The starting design is a nanobody (VHH) of 115 residues, modelled against a PaaI family thioesterase from Brevibacterium.

Target sequence: MIRKYRPVHGGAHVVIAESLASLHSYFISGRPVVGVDLNATHVRAAKDGHVHATATLNHHGRTMINHEVRMTDDEGRLLSIVRITNMVLGAKR

Starting nanobody: EVQLVESGGGLVQAGESLRLSCAASGSISSMGVAGWYRQPPGKQREGVAAINNDGVIIYAESVKGRFAISKANAKNTVYLQMNSLRPEDTAVYYCKVGRGGRDYWGQGTQVTVSS

The two are predicted to dock like this:
Amino acid sequence: MIRKYRPVHGGAHVVIAESLASLHSYFISGRPVVGVDLNATHVRAAKDGHVHATATLNHHGRTMINHEVRMTDDEGRLLSIVRITNMVLGAKR
Amino acid sequence: EVQLVESGGGLVQAGESLRLSCAASGSISSMGVAGWYRQPPGKQREGVAAINNDGVIIYAESVKGRFAISKANAKNTVYLQMNSLRPEDTAVYYCKVGRGGRDYWGQGTQVTVSS
């Protein structure tokens, strides 16, 4: 999944990444989710242009869903990596 | 309580377009997460597209580039523009809205694409 955003500081990368990962978790589980863990590494400062977010599904369990979101600039250079874990609400055991 | 009404389905030829609408009614201030699901004949219901209040959008791989989801918050309405339709897109399409930890479903609208 790729989303395009205006240039922003690294804190906004986290917000964008969590929103994308949480939406995808909701989409594949069919149920509401909450964020339970997040880790971000910012490796390059954003410049003018757009930030592209690409989410990769790492794990899809009954209760836990994990994504990695890579934030890149218009030239494809890595800006940030964010790892997000969601918990599926109301999942049956 | 939220009530969802889908419209815009029908019978079309392959390659044609349709636009589905899903209007939310009742005591609702926002739609939260909204999406489209479909159930093809004899198959399980599958996700098609979803949009959240941040404007983040996702698509099933099979419809990416052909379908577009959008939301008109002032009208509490979510849309699905379906272009370049194929026979395998034939299904009952359902609107779903997630709000306050609950999911609300429409009754469904039939889309039939003939070759």
């Amino acid at each position: 999944m790729i989303r395009k955003y205006r240039p922003v500081h690294g804190g906004a990368h986290v917000v964008i990444a969590e929103s994308l990962a949480s939406l995808h978790s909701y989409f594949i589980s069919g149920r509401p989710v909450v964020g339970v863990d997040l880790n971000a590494t910012h490796v390059r400062a954003a410049k003018d242009g757009h930030v592209h977010a690409t989410a990769t599904l790492n794990h899809h369990g009954r209760t836990m869903i994990n994504h990695e979101v890579r934030m890149t600039d218009d030239e494809g250079r890595l800006l940030s990596i964010v790892r997000i874990t969601n918990m599926v609400l109301g999942a049956k055991r | 309580e939220v009530q969802l009404v889908e419209s815009g389905g029908g019978l079309v030829q392959a390659g044609e377009s349709l636009r589905l609408s899903c209007a939310a009614s009742g005591s609702i201030s926002s739609m939260g997460v909204a999406g489209w699901y479909r159930q093809p004949p004899g198959k399980q219901r599958e996700g098609v597209a979803a949009i959240n209040n941040d404007g983040v959008i996702i698509y099933a791989e099979s419809v990416k580039g052909r379908f577009a989801i959008s939301k008109a918050n002032a009208k509490n309405t979510v849309y699905l523009q379906m272009n370049s339709l194929r026979p395998e897109d034939t299904a009952v399409y359902y609107c779903k809205v997630g709000r306050g930890g609950r999911d609300y479903w429409g009754q469904g609208t039939q889309v039939t694409v003939s070759s």

Residues are numbered sequentially along each chain, not by an antibody scheme. The nanobody sits on a helical stretch of the target, from S19 to F27, and on the loop that follows. In CDR2, N52 and D54 hydrogen-bond to target S19, while A50, V56 and I58 together cover target L20, L23, H24 and F27. V33 in CDR1 rests against target Y26. In CDR3, D103 hydrogen-bonds to that same tyrosine, and K96 to the backbone of target G30.

All structures and effects described here are a structural model's predictions, plausible but untested by experiment. Each mutant is compared with the reference, the best design so far, which at first is the starting design.

## Mutant 1: V97D

V97D, in CDR3, is computed to be unfavorable. The valine only grazes target Y26, and the aspartate does the same, so the contacts do not explain the loss. The cost may lie within the nanobody, since aspartate suits an extended backbone less well than valine and is harder to bury.

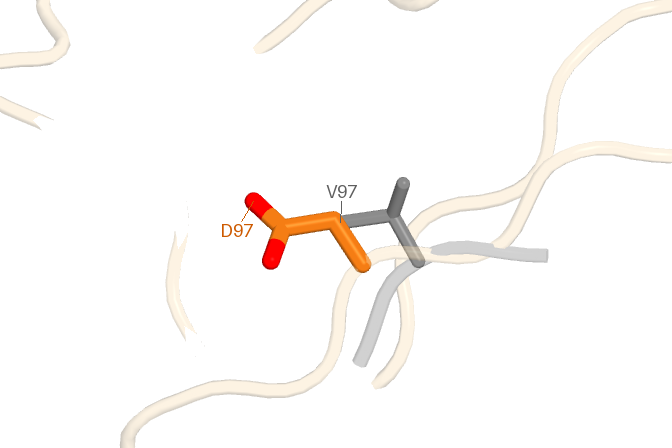
Close-up of V97D with the old side chain in gray and the new one in orange; target residues, blue in these close-ups, are too distant to be drawn here. Dashes in these pictures mark polar contacts in a single prediction; the description keeps to bonds found in a majority of the models.

## Mutant 2: V56E

With V56E in CDR2, the nanobody is expected to be a weaker binder. Valine lies against target L20 and L23. Glutamate keeps L20, reaches target R3 and S19, and hydrogen-bonds to target Y5 and S19, but it gives up L23. The new polar contacts apparently do not repay the loss of a compact, nonpolar fit against the leucine pair.

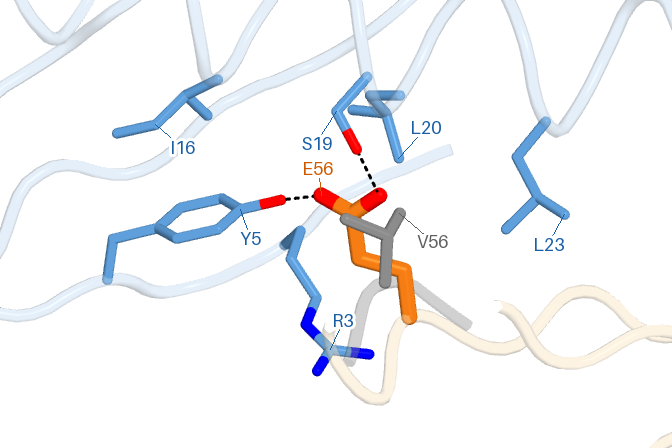
V56E with target R3, Y5, I16, S19, L20 and L23.

## Mutant 3: V56Y and I57E

Together, the CDR2 changes V56Y and I57E are computed to be unfavorable. The tyrosine leaves target L20 and L23 for S19, while position 57 stays marginal to the interface. Elsewhere, binder A50 loses target F27 and binder N52 loses its hydrogen bond to S19. A bulky ring may be displacing the loop, though the two changes cannot be judged separately.

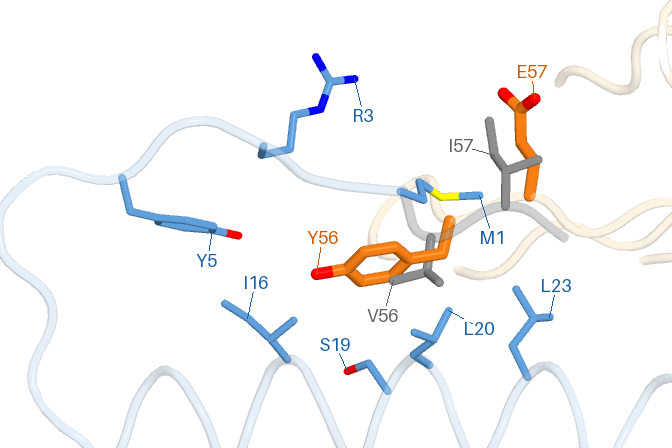
V56Y and I57E with target M1, R3, Y5, I16, S19, L20 and L23.

## Mutant 4: I58R

The CDR2 mutant I58R is expected to be a much weaker binder. Isoleucine nestles among target M1, L23, H24 and F27, a largely nonpolar patch. With arginine the model cannot place the nanobody reliably, so there are no new contacts to interpret. A long, charged side chain probably finds neither room nor a partner here.

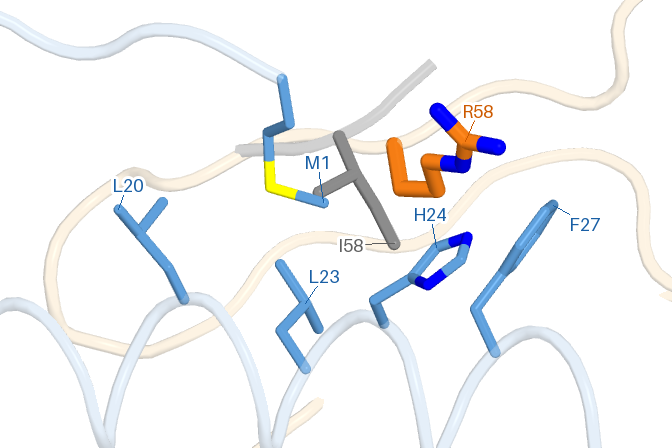
I58R with target M1, L20, L23, H24 and F27.

## Mutant 5: G55D

Introducing G55D into CDR2 is computed to be unfavorable. Glycine merely brushes target R3, whereas the aspartate forms a backbone hydrogen bond with it. That gain cannot account for the result. Glycines in tight turns often adopt backbone angles that strain other residues, which may be the case here.

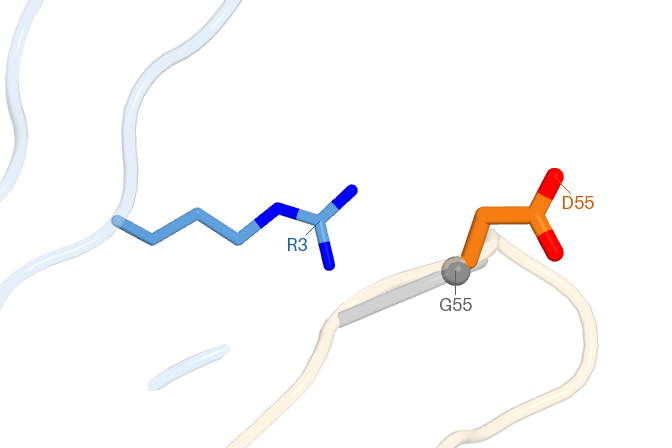
G55D with target R3.

## Mutant 6: G98L

G98L, in CDR3, is expected to give a stronger binder. Glycine has no side chain and makes only glancing contact with target Y26, while leucine settles against both Y26 and target P32. The tyrosine and proline rings offer nonpolar surface, and covering it is the likely source of the gain. This mutant becomes the reference, and G98L is carried forward.

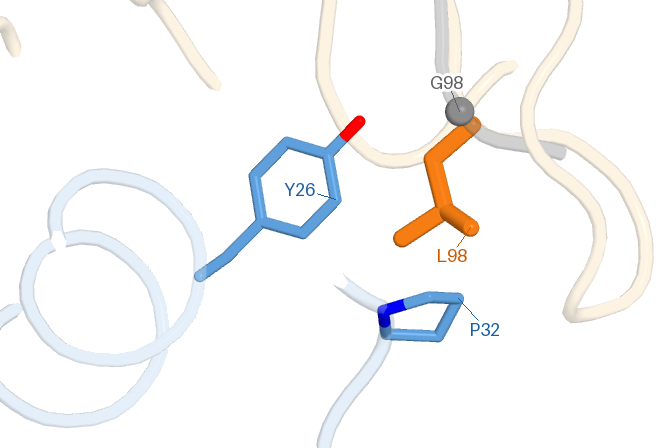
G98L with target Y26 and P32.

## Mutant 7: Y59S

The CDR2 change Y59S is computed to be roughly neutral. Tyrosine and serine both skim target F27, so the aromatic ring seems to contribute little to the interface. The reference keeps Y59.

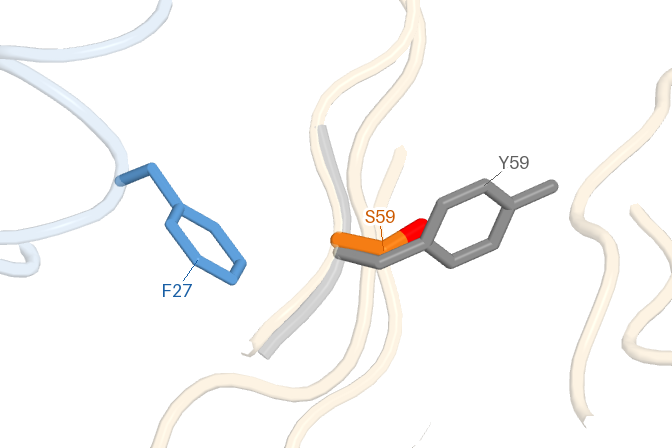
Y59S with target F27.

## Mutant 8: N52Q

A weaker binder is expected from N52Q in CDR2. Like asparagine, glutamine hydrogen-bonds to target S19 and lies against target L23, but binder V56 loses its contact with target L20. The amide chemistry is the same, so the extra methylene may be nudging the loop away from the helix.

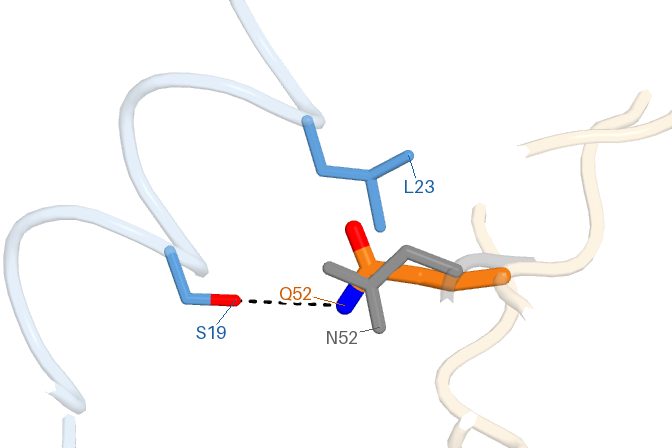
N52Q with target S19 and L23.

## Mutant 9: L98F

In CDR3, L98F is computed to be unfavorable. Phenylalanine meets target Y26 and P32 just as leucine does, yet binder V33 loses the contact it makes with target L23 in the reference. The larger, stiffer ring may shift how the nanobody sits. Position 98 seems to reward nonpolar bulk only up to a point.

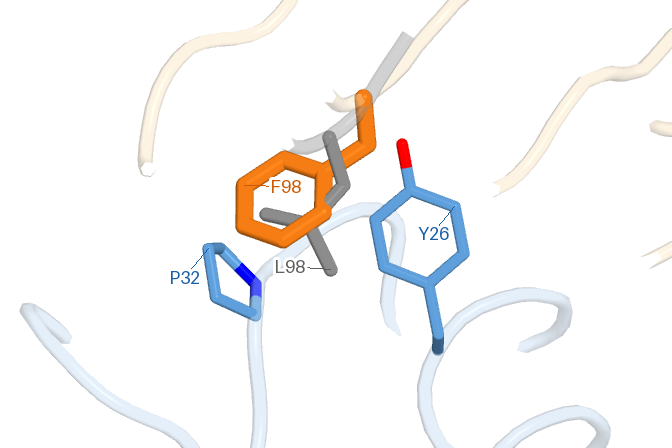
L98F with target Y26 and P32.

## Mutant 10: V33I and I58T

Combining V33I in CDR1 with I58T in CDR2 leaves predicted binding about the same. Isoleucine at 33 touches target L23 and Y26, as valine does. Threonine at 58 retains target L23 and F27 and exchanges H24 for M1. Both changes preserve a side chain branched at the beta carbon, which may be why the pair is tolerated. Neither is kept.

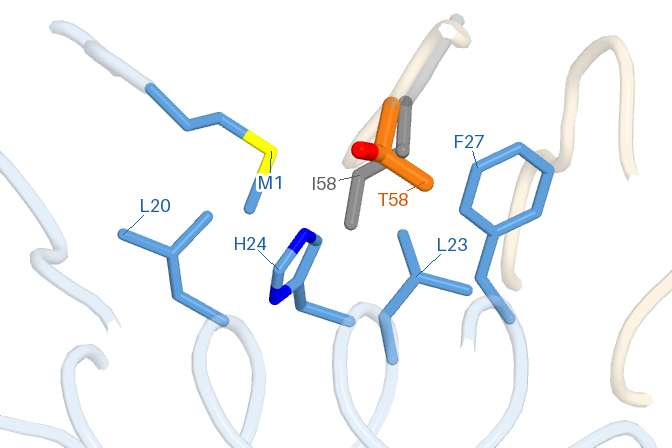
I58T with target M1, L20, L23, H24 and F27.

## Mutant 11: G55F and V97M

The mutant carrying G55F in CDR2 and V97M in CDR3 is expected to be a weaker binder. In the reference, G55 has no stable contact with the target. Phenylalanine adds a backbone hydrogen bond to target R3, while methionine, like valine, only grazes target Y26. The contacts offer no explanation, and either change could be responsible. As with G55D, replacing the glycine may strain the loop.

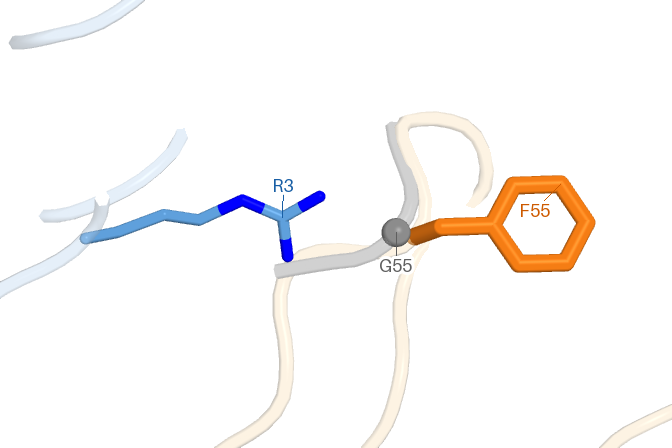
G55F with target R3.

## Mutant 12: I57V

No appreciable change in binding is expected from I57V in CDR2. Isoleucine lightly touches target M1 and L23, and valine is similarly loose against target R3 and L23. Removing a methyl group from so peripheral a residue seems to matter little, and I57 stays.

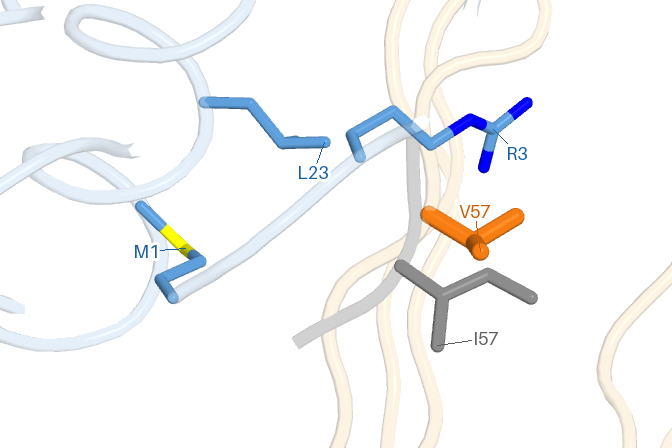
I57V with target M1, R3 and L23.

## Mutant 13: Y59L

Y59L, in CDR2, is computed to be about neutral. The tyrosine's faint contact with target F27 disappears, and leucine finds no lasting partner. Taken with Y59S, this suggests that the interface depends little on the side chain at 59. The reference is unchanged.

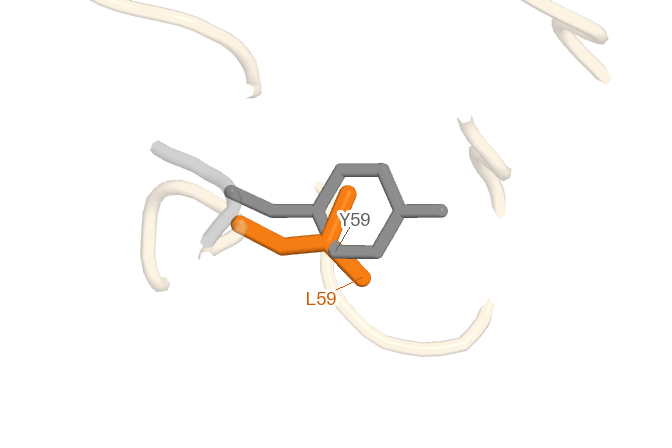
Y59L, with no target residue near enough to be drawn.

## Mutant 14: N52H

Placing N52H in CDR2 is computed to be strongly unfavorable. Histidine still lies against target L23, but the hydrogen bond to target S19 is gone, and binder V56 again loses target L20. Glutamine keeps that bond and costs less, which suggests that both the small size of asparagine and its bond to the serine matter.

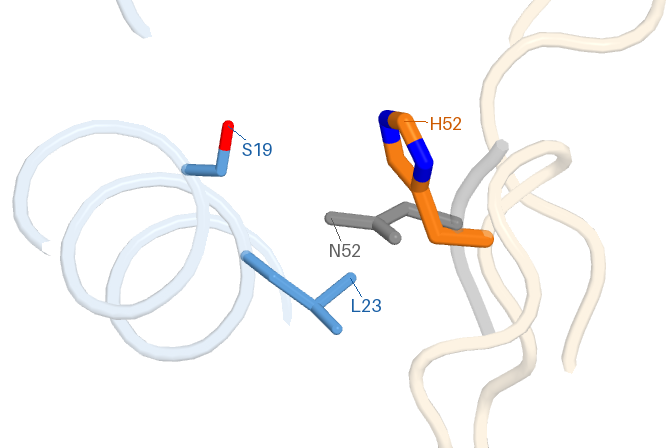
N52H with target S19 and L23.

## Mutant 15: I58T

On its own, the CDR2 change I58T is computed to be essentially neutral. Threonine again holds target L23 and F27, dropping H24 and picking up M1. The site thus appears to accept a small, partly polar residue. Since the outcome matches mutant 10, V33I probably has little effect there either. The reference keeps I58.

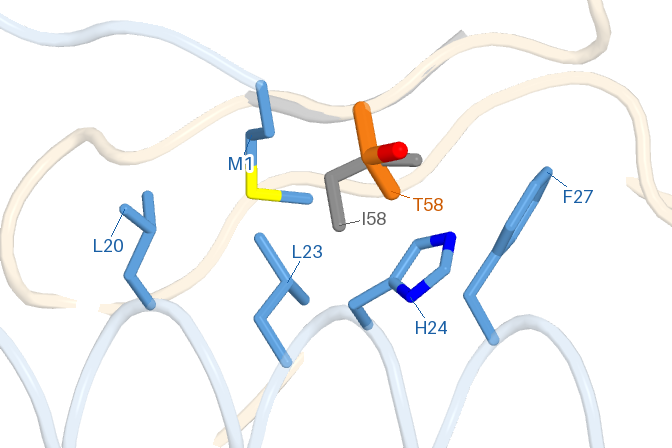
I58T with target M1, L20, L23, H24 and F27.

## Mutant 16: K96Y

With K96Y in CDR3, a much weaker binder is expected. In the reference, the lysine runs alongside target Y26 and hydrogen-bonds to the backbone of target G30. Tyrosine keeps the Y26 contact but loses the bond. Binder D103 also loses its hydrogen bond to Y26, and binder A50 parts from target F27. A new bond from framework residue Y37 to the backbone of target F27 does not compensate. Lysine's slender chain and amino tip seem to suit the end of this helix, where a ring disturbs neighboring contacts.

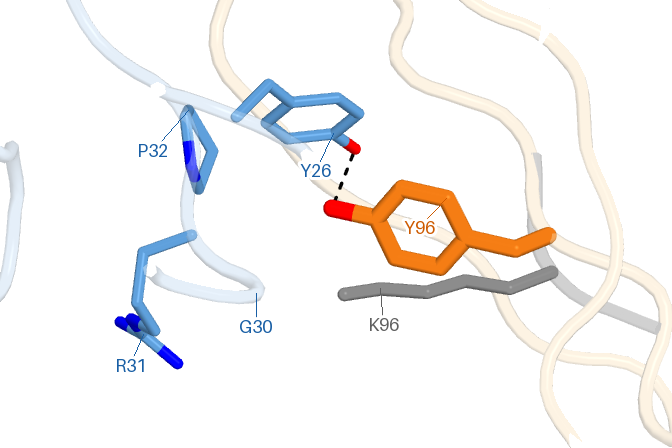
K96Y with target Y26, G30, R31 and P32.

## Mutant 17: G101D

The CDR3 mutant G101D is expected to bind about as well as the reference. Both glycine and aspartate lie at the fringe of target P32. The added charge probably remains in solvent, where it neither helps nor hurts, and the change is not kept.

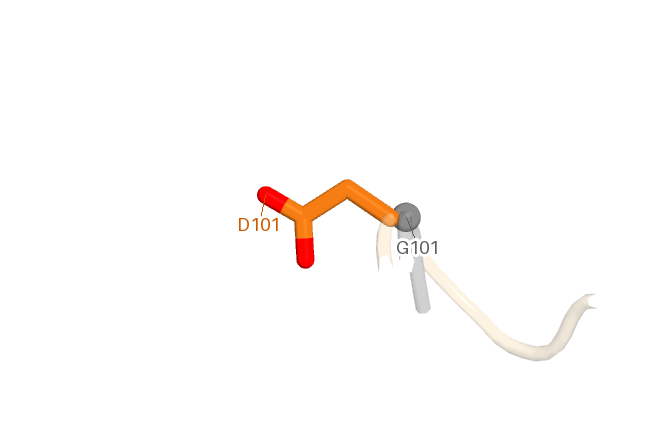
G101D, with no target residue close enough to be shown.

## Mutant 18: D103A

D103A, in CDR3, is computed to be highly unfavorable. The aspartate hydrogen-bonds to target Y26 and rests against both Y26 and target P32, whereas alanine makes no persistent contact. This position appears to need a side chain long and polar enough to engage the tyrosine.

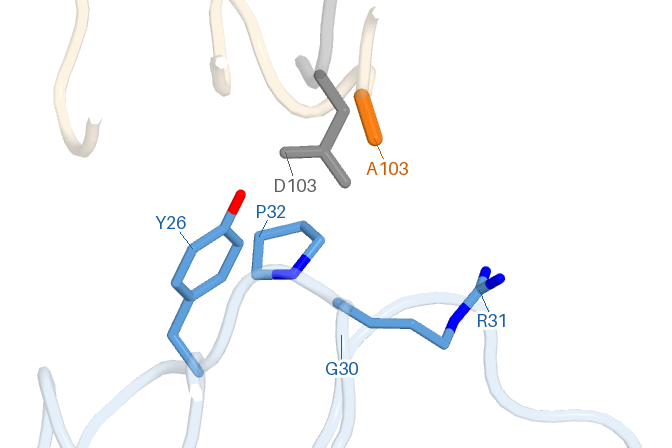
D103A with target Y26, G30, R31 and P32.

## Mutant 19: I58V and D103N

Pairing I58V in CDR2 with D103N in CDR3 is expected to give a stronger binder. Valine preserves isoleucine's contacts with target L23, H24 and F27. Asparagine keeps the hydrogen bond and close contact with target Y26, lets go of P32, and adds a hydrogen bond to the backbone of target G30. Unlike a carboxylate, its amide can donate to a backbone carbonyl. That is a plausible source of the gain, but neither change is tested alone, so neither can be given the credit. Both are carried into the new reference.

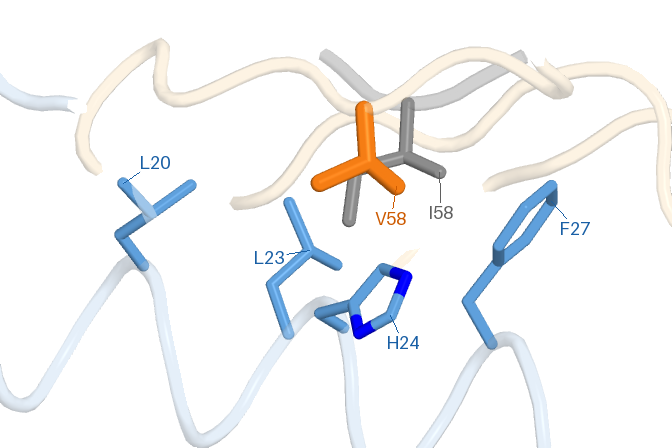
I58V with target L20, L23, H24 and F27.

## The final design

The best design is mutant 19, which differs from the start by I58V, G98L and D103N. It is expected to be a much stronger binder than the starting nanobody, although its interface is predicted with only moderate confidence.

Final nanobody: EVQLVESGGGLVQAGESLRLSCAASGSISSMGVAGWYRQPPGKQREGVAAINNDGVIVYAESVKGRFAISKANAKNTVYLQMNSLRPEDTAVYYCKVLRGGRNYWGQGTQVTVSS

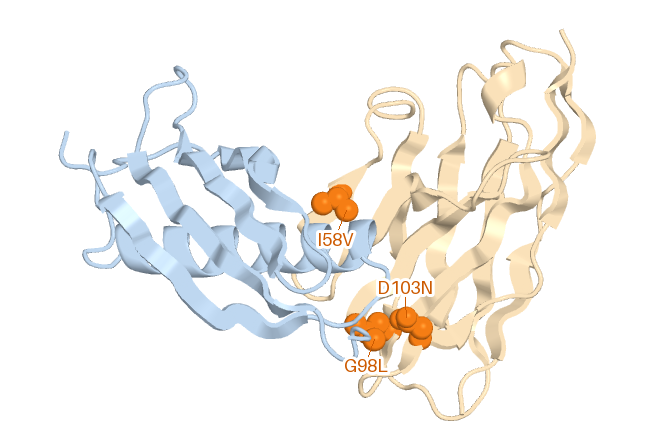
The whole final complex, with the target in pale blue, the binder in pale orange and the side chains that differ from the start as orange spheres.

## What this target wants from a binder

Along the target helix, the predictions favor compact side chains over L20, L23, H24 and F27. Binder V33, A50, V56 and V58 supply this cover, and position 58 also accepts isoleucine or threonine. Target S19 takes hydrogen bonds from binder N52 and D54, with asparagine preferred at 52 over the larger glutamine and histidine.

Around target Y26 and the following loop, the predictions favor a mix of nonpolar contact and well-placed hydrogen bonds. Leucine at binder position 98 does better than glycine or phenylalanine, and in the final design it lies against Y26. Binder K96 bonds to the backbone of target G30. Position 103 calls for a polar group that reaches Y26, and the asparagine of the best design reaches G30 as well.

The predictions argue against long, charged residues at binder positions 56 and 58, aromatic rings at 52, 96 and 98, alanine at 103 and aspartate at 97. G55 is best left alone, while the single changes tried at 57, 59 and 101 make little difference. An added hydrogen bond is not enough in itself, as several mutants gain one and are still expected to bind more weakly.